Designing a minibinder against an iron-only hydrogenase system regulator from Bacteroidota

Target sequence: MDQLVILGLMVKEKEKHAARLQRIFTKYGCSIKTRLGLNELDIPEAGEAGLIILELMGDIEECGRLENELHSIDGITVRKMTF

Starting binder sequence: SEKEEELLLKALEKTFSRLAKIISKDEDKEDREEFLQILAKMRSKAKDALRGIIKNPDTVSIEVNPDGTPFPDYINGTFEESVKKLLEVAKANQ

Here is the predicted structure of the unmutated complex.
């Protein structure tokens, strides 16, 4: 039974992590149903910060590995909603 | 074109509506309110980018498939490339 998962990512210094994030998203692309990104938040001091929403699908174990890799990045805050 | 913009906006609204419905089912009121507010901001910015109002559209990223299948090819793309792919899917789903 597929679990619905929404992740919210706050990425400090997004340009610094962009290549690693892109490799992670590519590696787990089959698990990502939707990716929405927004740079230039309403938080001025976070000018390099980004906000990303991921809608995940598919295998729960692979989604868990994606979450673990995102947590391994210093400067990224991950919020999860499971339904 | 004007017809292509309407197709893109419809596809985008379908995705945001689906996400809003999913998030609204969250029992945690704080999470629900926060994610819905974030989604609304992203929806507004994405629409502005599609309409050409935002001068730097690469501040907005949309990698979506209205029918819910992933688009791994879009992950490395620009806003323009993502919009072209979304348009292809929207035309196919007419």
């Amino acid at each position: 039974m597929d679990q619905l998962v929404i992740l919210g990512l706050m990425v400090k210094e997004k340009e610094k992590h962009a290549a690693r994030l892109q490799r992670i998203f590519t590696k787990y692309g089959c698990s990502i149903k939707t990716r929405l990104g927004l740079n230039e938040l309403d938080i001025p001091e976070a000018g390099e910060a980004g906000l990303i929403i991921l809608e995940l699908m598919g295998d729960i174990e692979e989604c868990g590995r994606l979450e673990n890799e995102l947590h391994s990045i210093d400067g990224i805050t991950v919020r999860k909603m499971t339904f | 074109s004007e017809k292509e913009e309407e197709l893109l906006l419809k596809a985008l609204e379908k995705t945001f509506s689906r996400l809003a419905k999913i998030i609204s089912k969250d029992e945690d009121k704080e999470d629900r309110e926060e994610f819905l507010q974030i989604l609304a901001k992203m929806r507004s910015k994405a629409k502005d980018a599609l309409r050409g109002i935002i001068k730097n559209p690469d501040t907005v990223s949309i990698e979506v498939n209205p029918d819910g299948t992933p688009f791994p090819d879009y992950i490395n793309g620009t806003f323009e490339e993502s919009v072209k792919k979304l348009l292809e899917v929207a035309k196919a789903n007419q």

All structures and binding effects described here are computed by a model, and none is measured.

1. What does Ile62Leu + Pro72Tyr, in the binder's strand and the loop after it, do to the starting design, our first reference? Result: The pair is predicted to impair binding. In the reference, Ile62 grazes target Arg35 and Leu36, and Pro72 rests against target Gly29. The variant cannot be placed reliably, so its contacts offer no explanation. Tyrosine is bulkier than proline and frees the backbone, which may unsettle the loop.

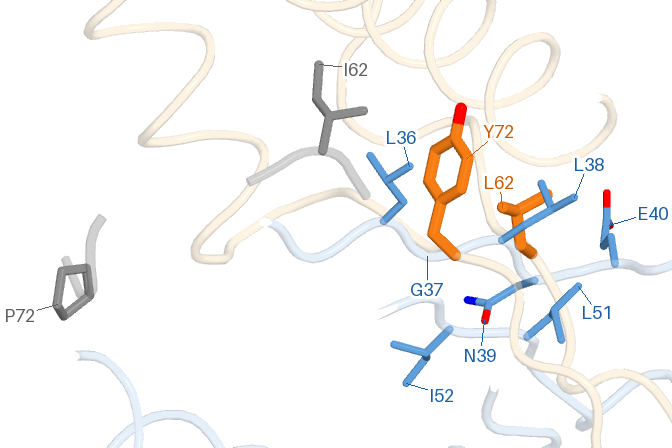
Ile62Leu + Pro72Tyr, overlaid on the earlier pose near target Leu36 to Glu40, with old side chains gray, new ones orange and target residues blue. Only one of the repeated predictions is pictured each time, with dashes for its possible hydrogen bonds; the text counts only contacts that most of the models share.

2. How does the binder's first helix respond to Leu19Met + Ile23Trp? Result: A much weaker binder is expected. Leu19 originally lies against target Glu55 and Ile23 against target Met81, while the variant has no dependable bound structure. Both new side chains are still hydrophobic, so shape is the likelier problem, perhaps the bulk of tryptophan.

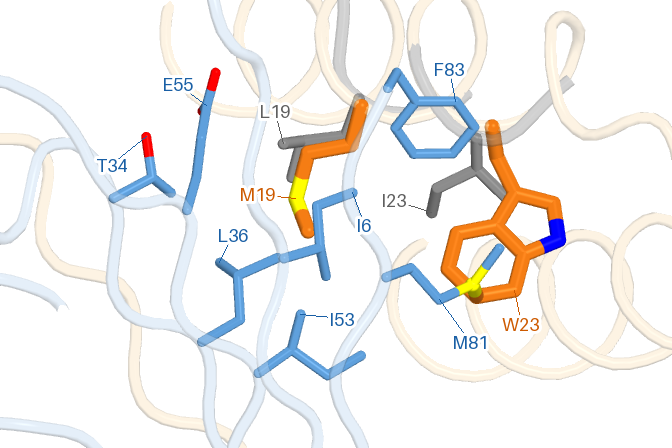
Leu19Met + Ile23Trp with target Ile6, Leu36, Glu55, Met81 and Phe83.

3. What about Ser61Tyr in the strand + Ile75Pro in the loop? Result: This design is superior by the score and becomes the reference. Tyr61 keeps serine's backbone hydrogen bond and packing with target Gly37, and its longer side chain also reaches target Asn39 and hydrogen-bonds to target Lys14. Pro75 gives up isoleucine's contact with target Phe25 and its backbone bond to target Arg35, only brushing target Gln22. Either wider coverage or a stiffer loop could account for the gain.

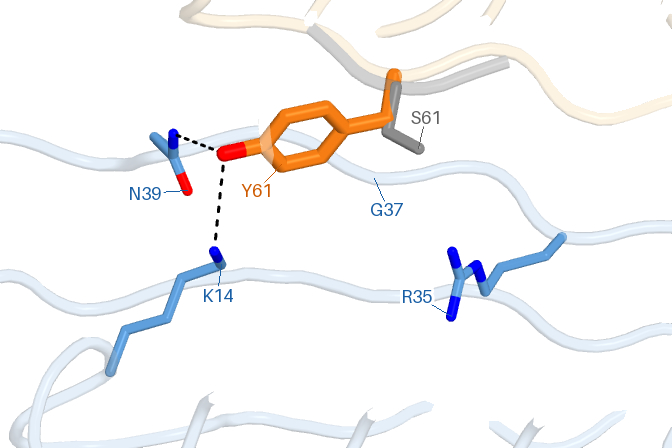
Ser61Tyr with target Lys14, Arg35, Gly37 and Asn39.

4. How does Leu19Asp in the first helix + Asn76Gln in the loop compare? Result: It is predicted to impair binding severely. In the reference, Leu19 sits against target Leu36 and Glu55, whereas Asn76 only skims target Gln22. The variant's position is uncertain, but a negative charge between a leucine and a glutamate would plausibly be costly. Both rounds that replace Leu19 fare badly, which suggests a close fit there, though each includes another substitution.

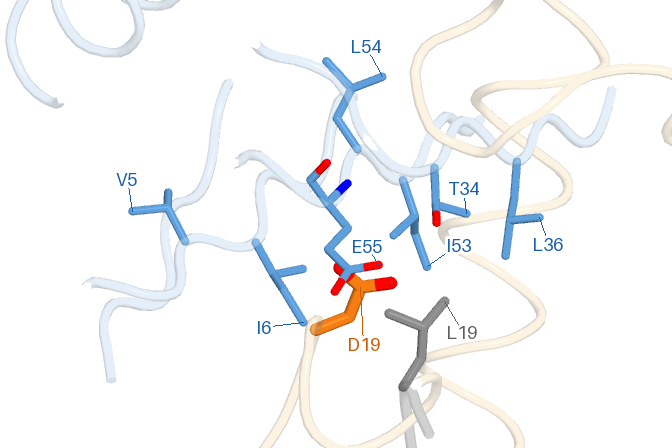
Leu19Asp, overlaid on the earlier pose, with target Ile6, Leu36, Ile53 and Glu55.

5. And Ile23Leu in the first helix + Phe71Asn in the loop? Result: The variant is far inferior by the score, and the model cannot settle on how it binds. In the reference, Ile23 touches target Met81, and the backbone of Phe71 hydrogen-bonds to target Gly29 and Ile32. Asparagine could make the same backbone bonds, so the ring may be needed to hold the loop in shape. Alternatively, position 23 may require isoleucine's particular branching.

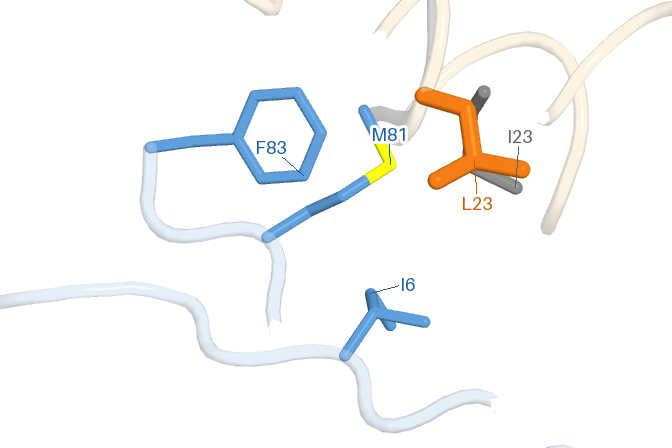
Ile23Leu with target Ile6, Met81 and Phe83.

6. What follows from Leu12Ile in the first helix + Asp26Ser + Thr59Asn in two loops? Result: The trio is predicted to improve binding and is carried forward as the reference. Position 12 makes no lasting target contact either way. Ser26 stays against target Phe83 but leaves Met81, and removing a charge beside these hydrophobic residues may help. Asn59 keeps the backbone bond to target Asn39 and adds packing with target Asn39 and Glu40. Binder Lys45 also gains a salt bridge to target Glu40. The credit belongs to the set.

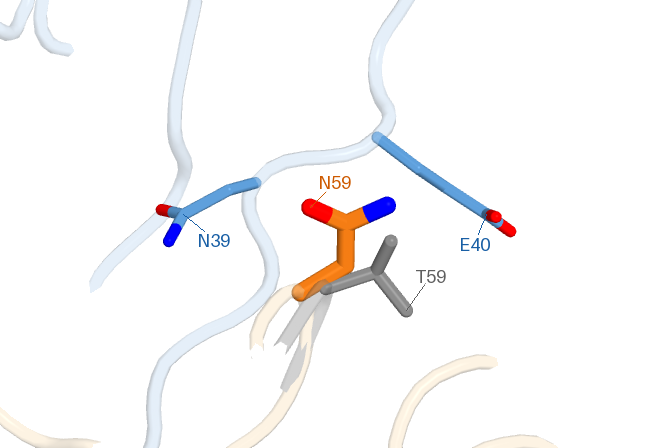
Thr59Asn with target Asn39 and Glu40.

7. What is the effect of Arg18Trp in the first helix + Pro70Gln in the loop? Result: Predicted binding is about unchanged, so the reference stays. Arg18 forms a salt bridge with target Glu55 and a hydrogen bond with target Thr34, but lies near the like charge of target Lys33. Trp18 escapes that repulsion and makes only a hydrogen bond to Glu55. Gln70 swaps a faint contact with target Gly29 for packing and a hydrogen bond at target Thr26. Gains and losses appear to cancel.

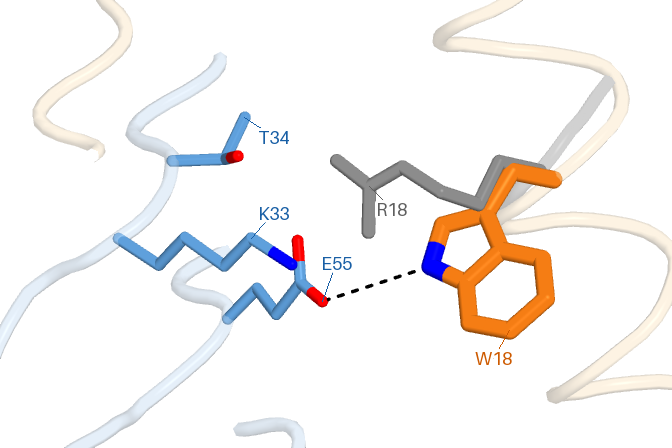
Arg18Trp with target Lys33, Thr34 and Glu55.

8. Where does Phe35Ile in the second helix + Glu63Lys in the strand leave us? Result: With a design expected to be a weaker binder. The Phe35 ring spans target Ile6, Gly8, Arg79 and Met81, while the smaller isoleucine reaches only Met81. Lys63 keeps the backbone bond to target Arg35 but turns a salt bridge into a meeting of like charges. Either change could explain the decline.

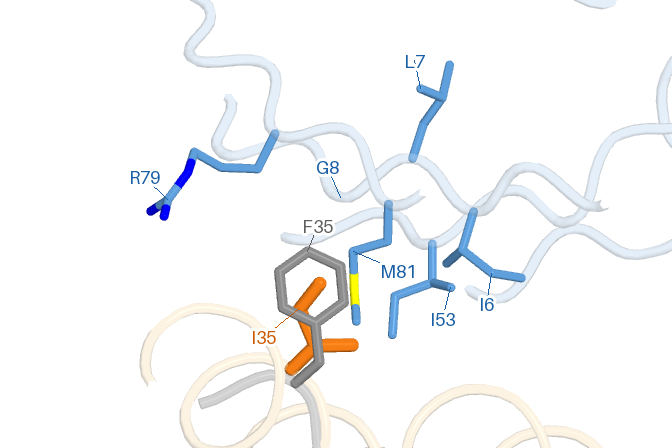
Phe35Ile with target Ile6, Gly8, Arg79 and Met81.

9. How does the strand take Tyr61Glu + Glu63Pro? Result: The design is level with the reference by the score and is not kept. Proline has no backbone NH to donate, and Pro63 loses both the backbone bond and the salt bridge to target Arg35, touching target Leu36 instead. Glu61, however, forms its own salt bridge to Arg35 and keeps the backbone bond to target Gly37. Moving the acid along the strand seems to compensate.

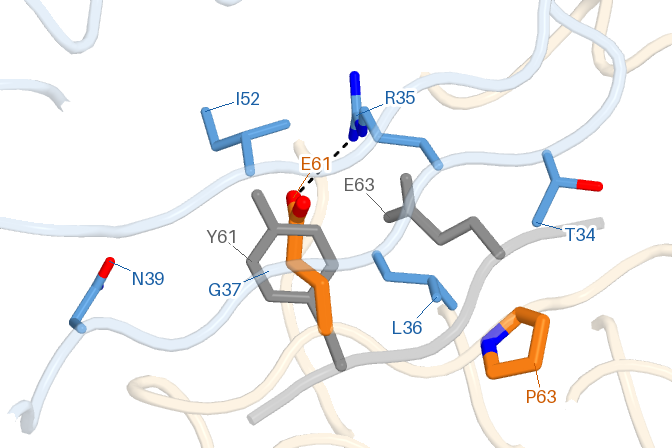
Tyr61Glu + Glu63Pro with target Arg35, Leu36 and Gly37.

10. What comes of Glu34Asp in the second helix + Asp73Ala in the loop? Result: A stronger binder is expected, and it becomes the reference. Asp34, one carbon shorter than glutamate, keeps the salt bridge to target Arg79 and now also nestles against it. Position 73 only grazes target Gln22 before and after. Elsewhere, binder Met42 regains contact with target Ile52, and binder Arg18 loses its bond to target Thr34. A snugger charge pair is a plausible cause, but Ala73 may contribute.

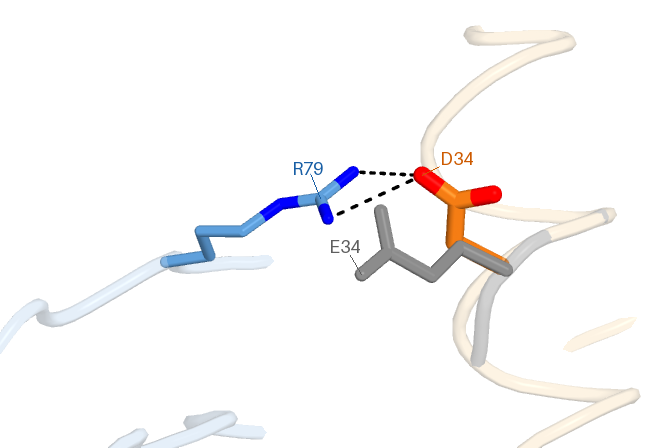
Glu34Asp with target Arg79.

11. What happens with Glu63Leu in the strand + Tyr74Leu in the loop? Result: These substitutions are predicted to impair binding. Leu63 retains the backbone bond and packing with target Arg35 but cannot form the salt bridge. Position 74 remains at the fringe of target Gln22 and Arg35, while binder Phe71 loses contact with target Ile32 and Arg35. The missing charge and a looser loop are both candidate causes.

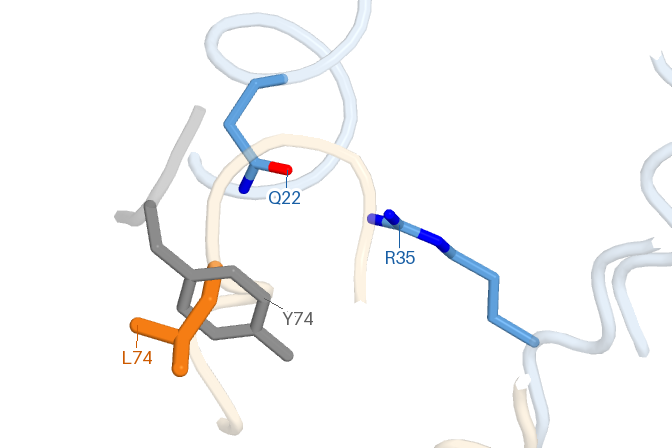
Tyr74Leu with target Gln22 and Arg35.

12. Suppose Glu63Leu + Gly77Asp, the latter in the loop, is tried instead? Result: The variant is inferior by the score. Leu63 keeps only the backbone bond to target Arg35. Asp77 forms a salt bridge to that arginine, where glycine had no steady contact, but binder Phe71 loses its packing and binder Asn65 its bond to target Gly29. Apparently an acid in the loop does not stand in for one on the strand, perhaps because replacing glycine strains the loop.

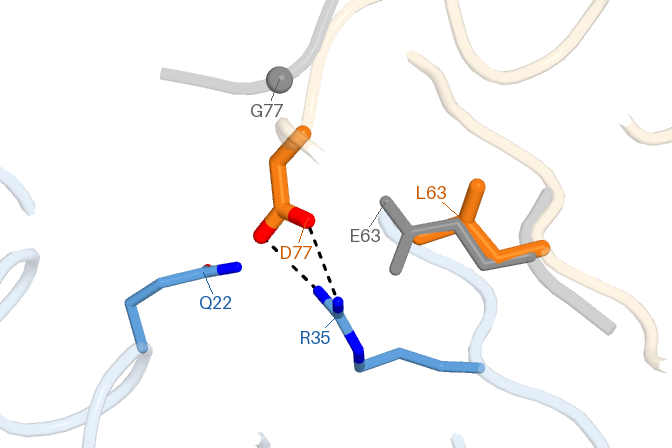
Glu63Leu + Gly77Asp with target Gln22 and Arg35.

13. How does Glu63Tyr + Tyr74Leu fare? Result: It is expected to be a weaker binder than the reference. Tyr63 holds the backbone bond to target Arg35 but loses glutamate's packing and salt bridge. Leu74 gains a backbone bond to target Gln22, while binder Asn65 loses its bond to target Gly29. An aromatic ring can stack against arginine, yet no such contact appears here.

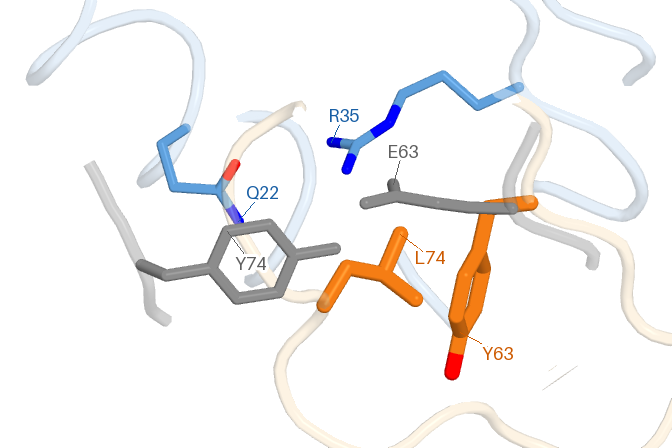
Tyr74Leu + Glu63Tyr with target Gln22 and Arg35, the earlier binder overlaid on the new pose.

14. What does Lys41Leu in the second helix + Pro75Lys in the loop change? Result: Predicted binding hardly moves, and the reference stands. Leu41 lies against target Leu38 as lysine does, but drops a salt bridge to target Glu40. Lys75 loses proline's slight contact with target Ala18. That salt bridge seems dispensable, possibly because leucine suits its hydrophobic neighbor well enough to make up for it.

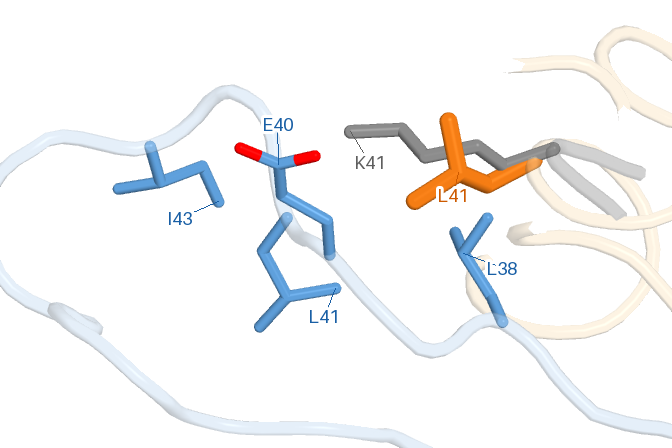
Lys41Leu with target Leu38, Glu40, Leu41 and Ile43.

15. What about Asp31Gln in the second helix + Tyr61Ser in the strand? Result: The two designs are comparable by the score, so neither substitution is adopted. Gln31 trades a salt bridge with target Arg79 for a hydrogen bond to the backbone of target Lys80, and still touches target Met81. Ser61 loses tyrosine's packing along target Arg35 to Gly37, but keeps the backbone bond to Gly37 and adds another hydrogen bond there. This cautions against crediting tyrosine alone for round 3.

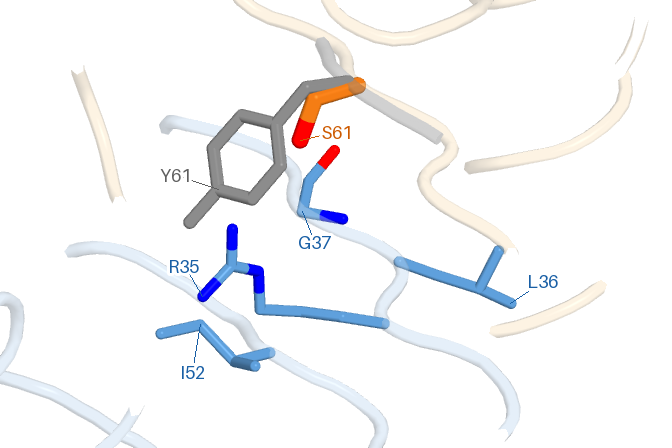
Tyr61Ser with target Arg35, Leu36, Gly37 and Ile52.

16. How does Asp34Glu in the second helix + Pro72Gln in the loop turn out? Result: A large impairment of binding is predicted. Glu34 keeps the salt bridge to target Arg79 but not the packing. Gln72 loses proline's backbone bond to target Gln22, and binder Asn65 and Phe71 lose contacts with target Gly29 and Arg35, respectively. Earlier references accommodate Glu34, and round 1 also suffers when Pro72 is replaced, so suspicion falls on the loss of proline's rigidity.

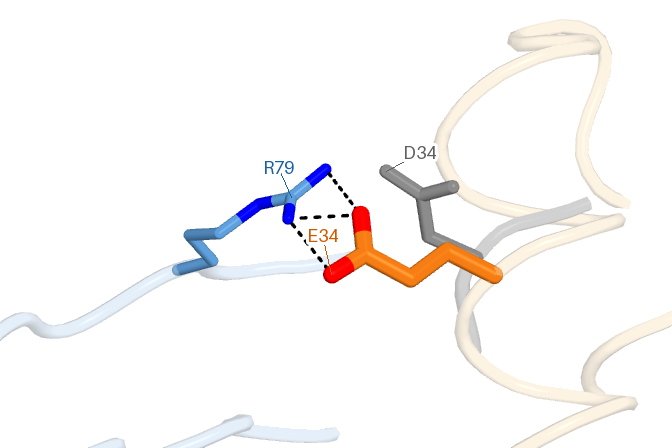
Asp34Glu with target Arg79.

17. What do the loop substitutions Asn65Gln + Gly68Asn bring? Result: The design is expected to be a weaker binder. The longer Gln65 keeps its backbone bond to target Lys33 and now leans on that residue, but loses the hydrogen bond to the backbone of target Gly29. Asn68 loses glycine's light contact with target Gly29 and Cys30, and binder Phe71 comes away from target Ile32 and Arg35. The loop may depend on asparagine's exact reach or glycine's ability to turn tightly.

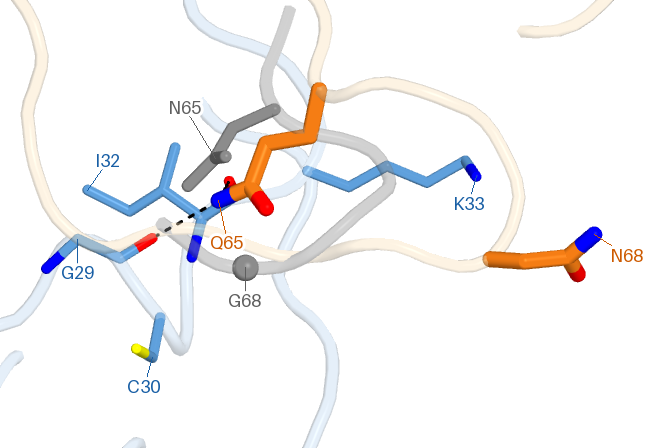
Asn65Gln + Gly68Asn with target Gly29, Cys30, Ile32 and Lys33.

18. How does Ile62Val + Glu63Leu + Gly77Asp compare? Result: This combination is inferior by the score. Val62 touches target Leu36 just as isoleucine does, and Leu63 again lacks the salt bridge to target Arg35. Asp77 pairs with Arg35 and hydrogen-bonds to target Gln22, but binder Asn65 and Phe71 each lose a contact. As in round 12, the new polar contacts seem too little to cover the losses.

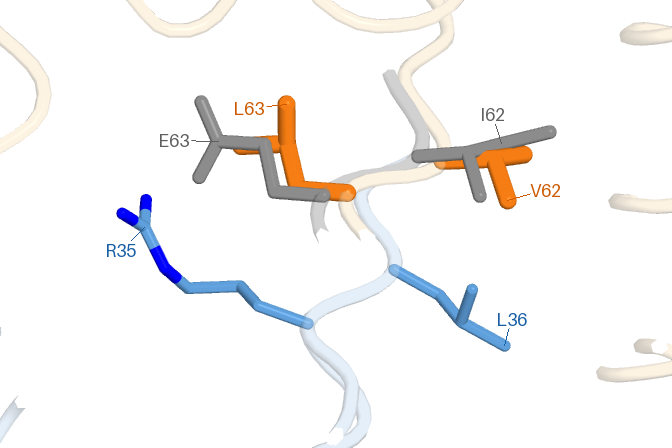
Glu63Leu + Ile62Val with target Arg35 and Leu36.

19. And Glu63Leu + Asn76Ser + Asn93Glu, in the strand, loop and third helix? Result: The set is predicted to impair binding. Ser76 only brushes target Gln22, and position 93 has no steady target contact before or after. Leu63 keeps its backbone bond and packing with target Arg35, leaving the salt bridge as the evident loss despite a few new loop contacts. Every design with Leu63 falls behind, which points to that charge pair, though the substitution is never tested alone.

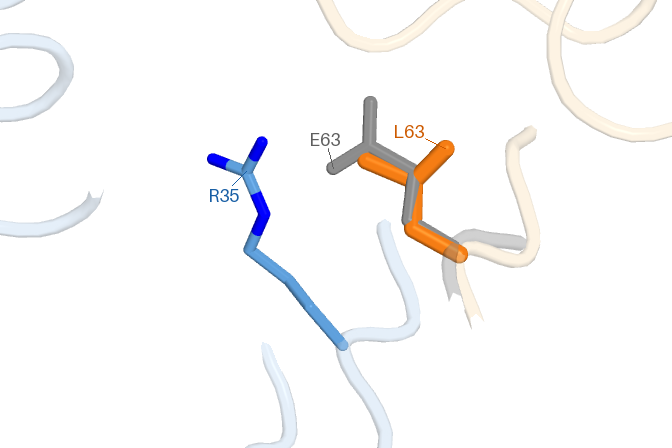
Glu63Leu with target Arg35.

The best design overall is the reference from round 10, predicted to bind far better than the start and with a confidently modelled interface. It carries Leu12Ile + Asp26Ser + Glu34Asp + Thr59Asn + Ser61Tyr + Asp73Ala + Ile75Pro.

Final binder sequence: SEKEEELLLKAIEKTFSRLAKIISKSEDKEDREDFLQILAKMRSKAKDALRGIIKNPDNVYIEVNPDGTPFPAYPNGTFEESVKKLLEVAKANQ

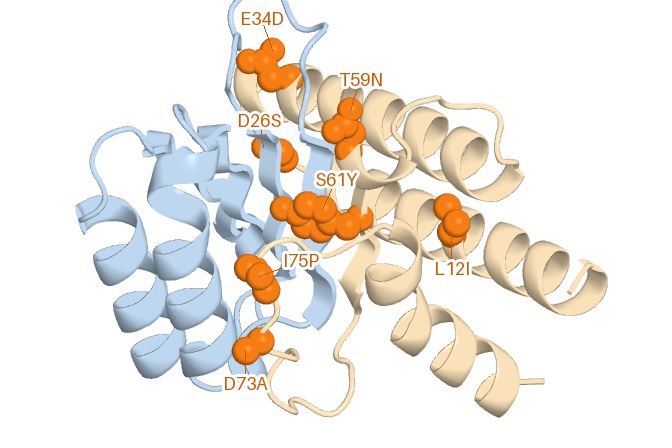
The final complex, with the target pale blue, the binder pale orange and side chains that differ from the start as orange spheres.

So what does this target want from a binder? The predictions favor well-fitted hydrophobic side chains on two helices, laid across the target's sheet. Binder Phe16 and Leu19 cover target Leu36, and binder Ile22 and Ile23 cover the patch around target Ile6, Met81 and Phe83. Binder Phe35 supplies a broad ring over target Ile6 to Gly8, while binder Ile38 and Met42 meet target Leu51 and Ile53. Positions 16, 22, 38 and 42 are never varied, so their importance is inferred from contacts alone.

The predictions also favor backbone pairing of binder positions 59, 61, 63 and 65 with target Asn39, Gly37, Arg35 and Lys33. Target Arg35 appears to want an acid on that strand, Glu63 or alternatively Glu61, and target Arg79 is well served by binder Asp34. The binder's loop does best with Asn65, Gly68, Phe71 and Pro72 intact, whereas positions 18, 31, 41, 61, 70 and 75 show some latitude.

With the caution that substitutions are always tested in groups, the predictions argue against charging or reshaping Leu19 and Ile23, shrinking Phe35, replacing Pro72, and removing the acid at position 63 without supplying another on the strand.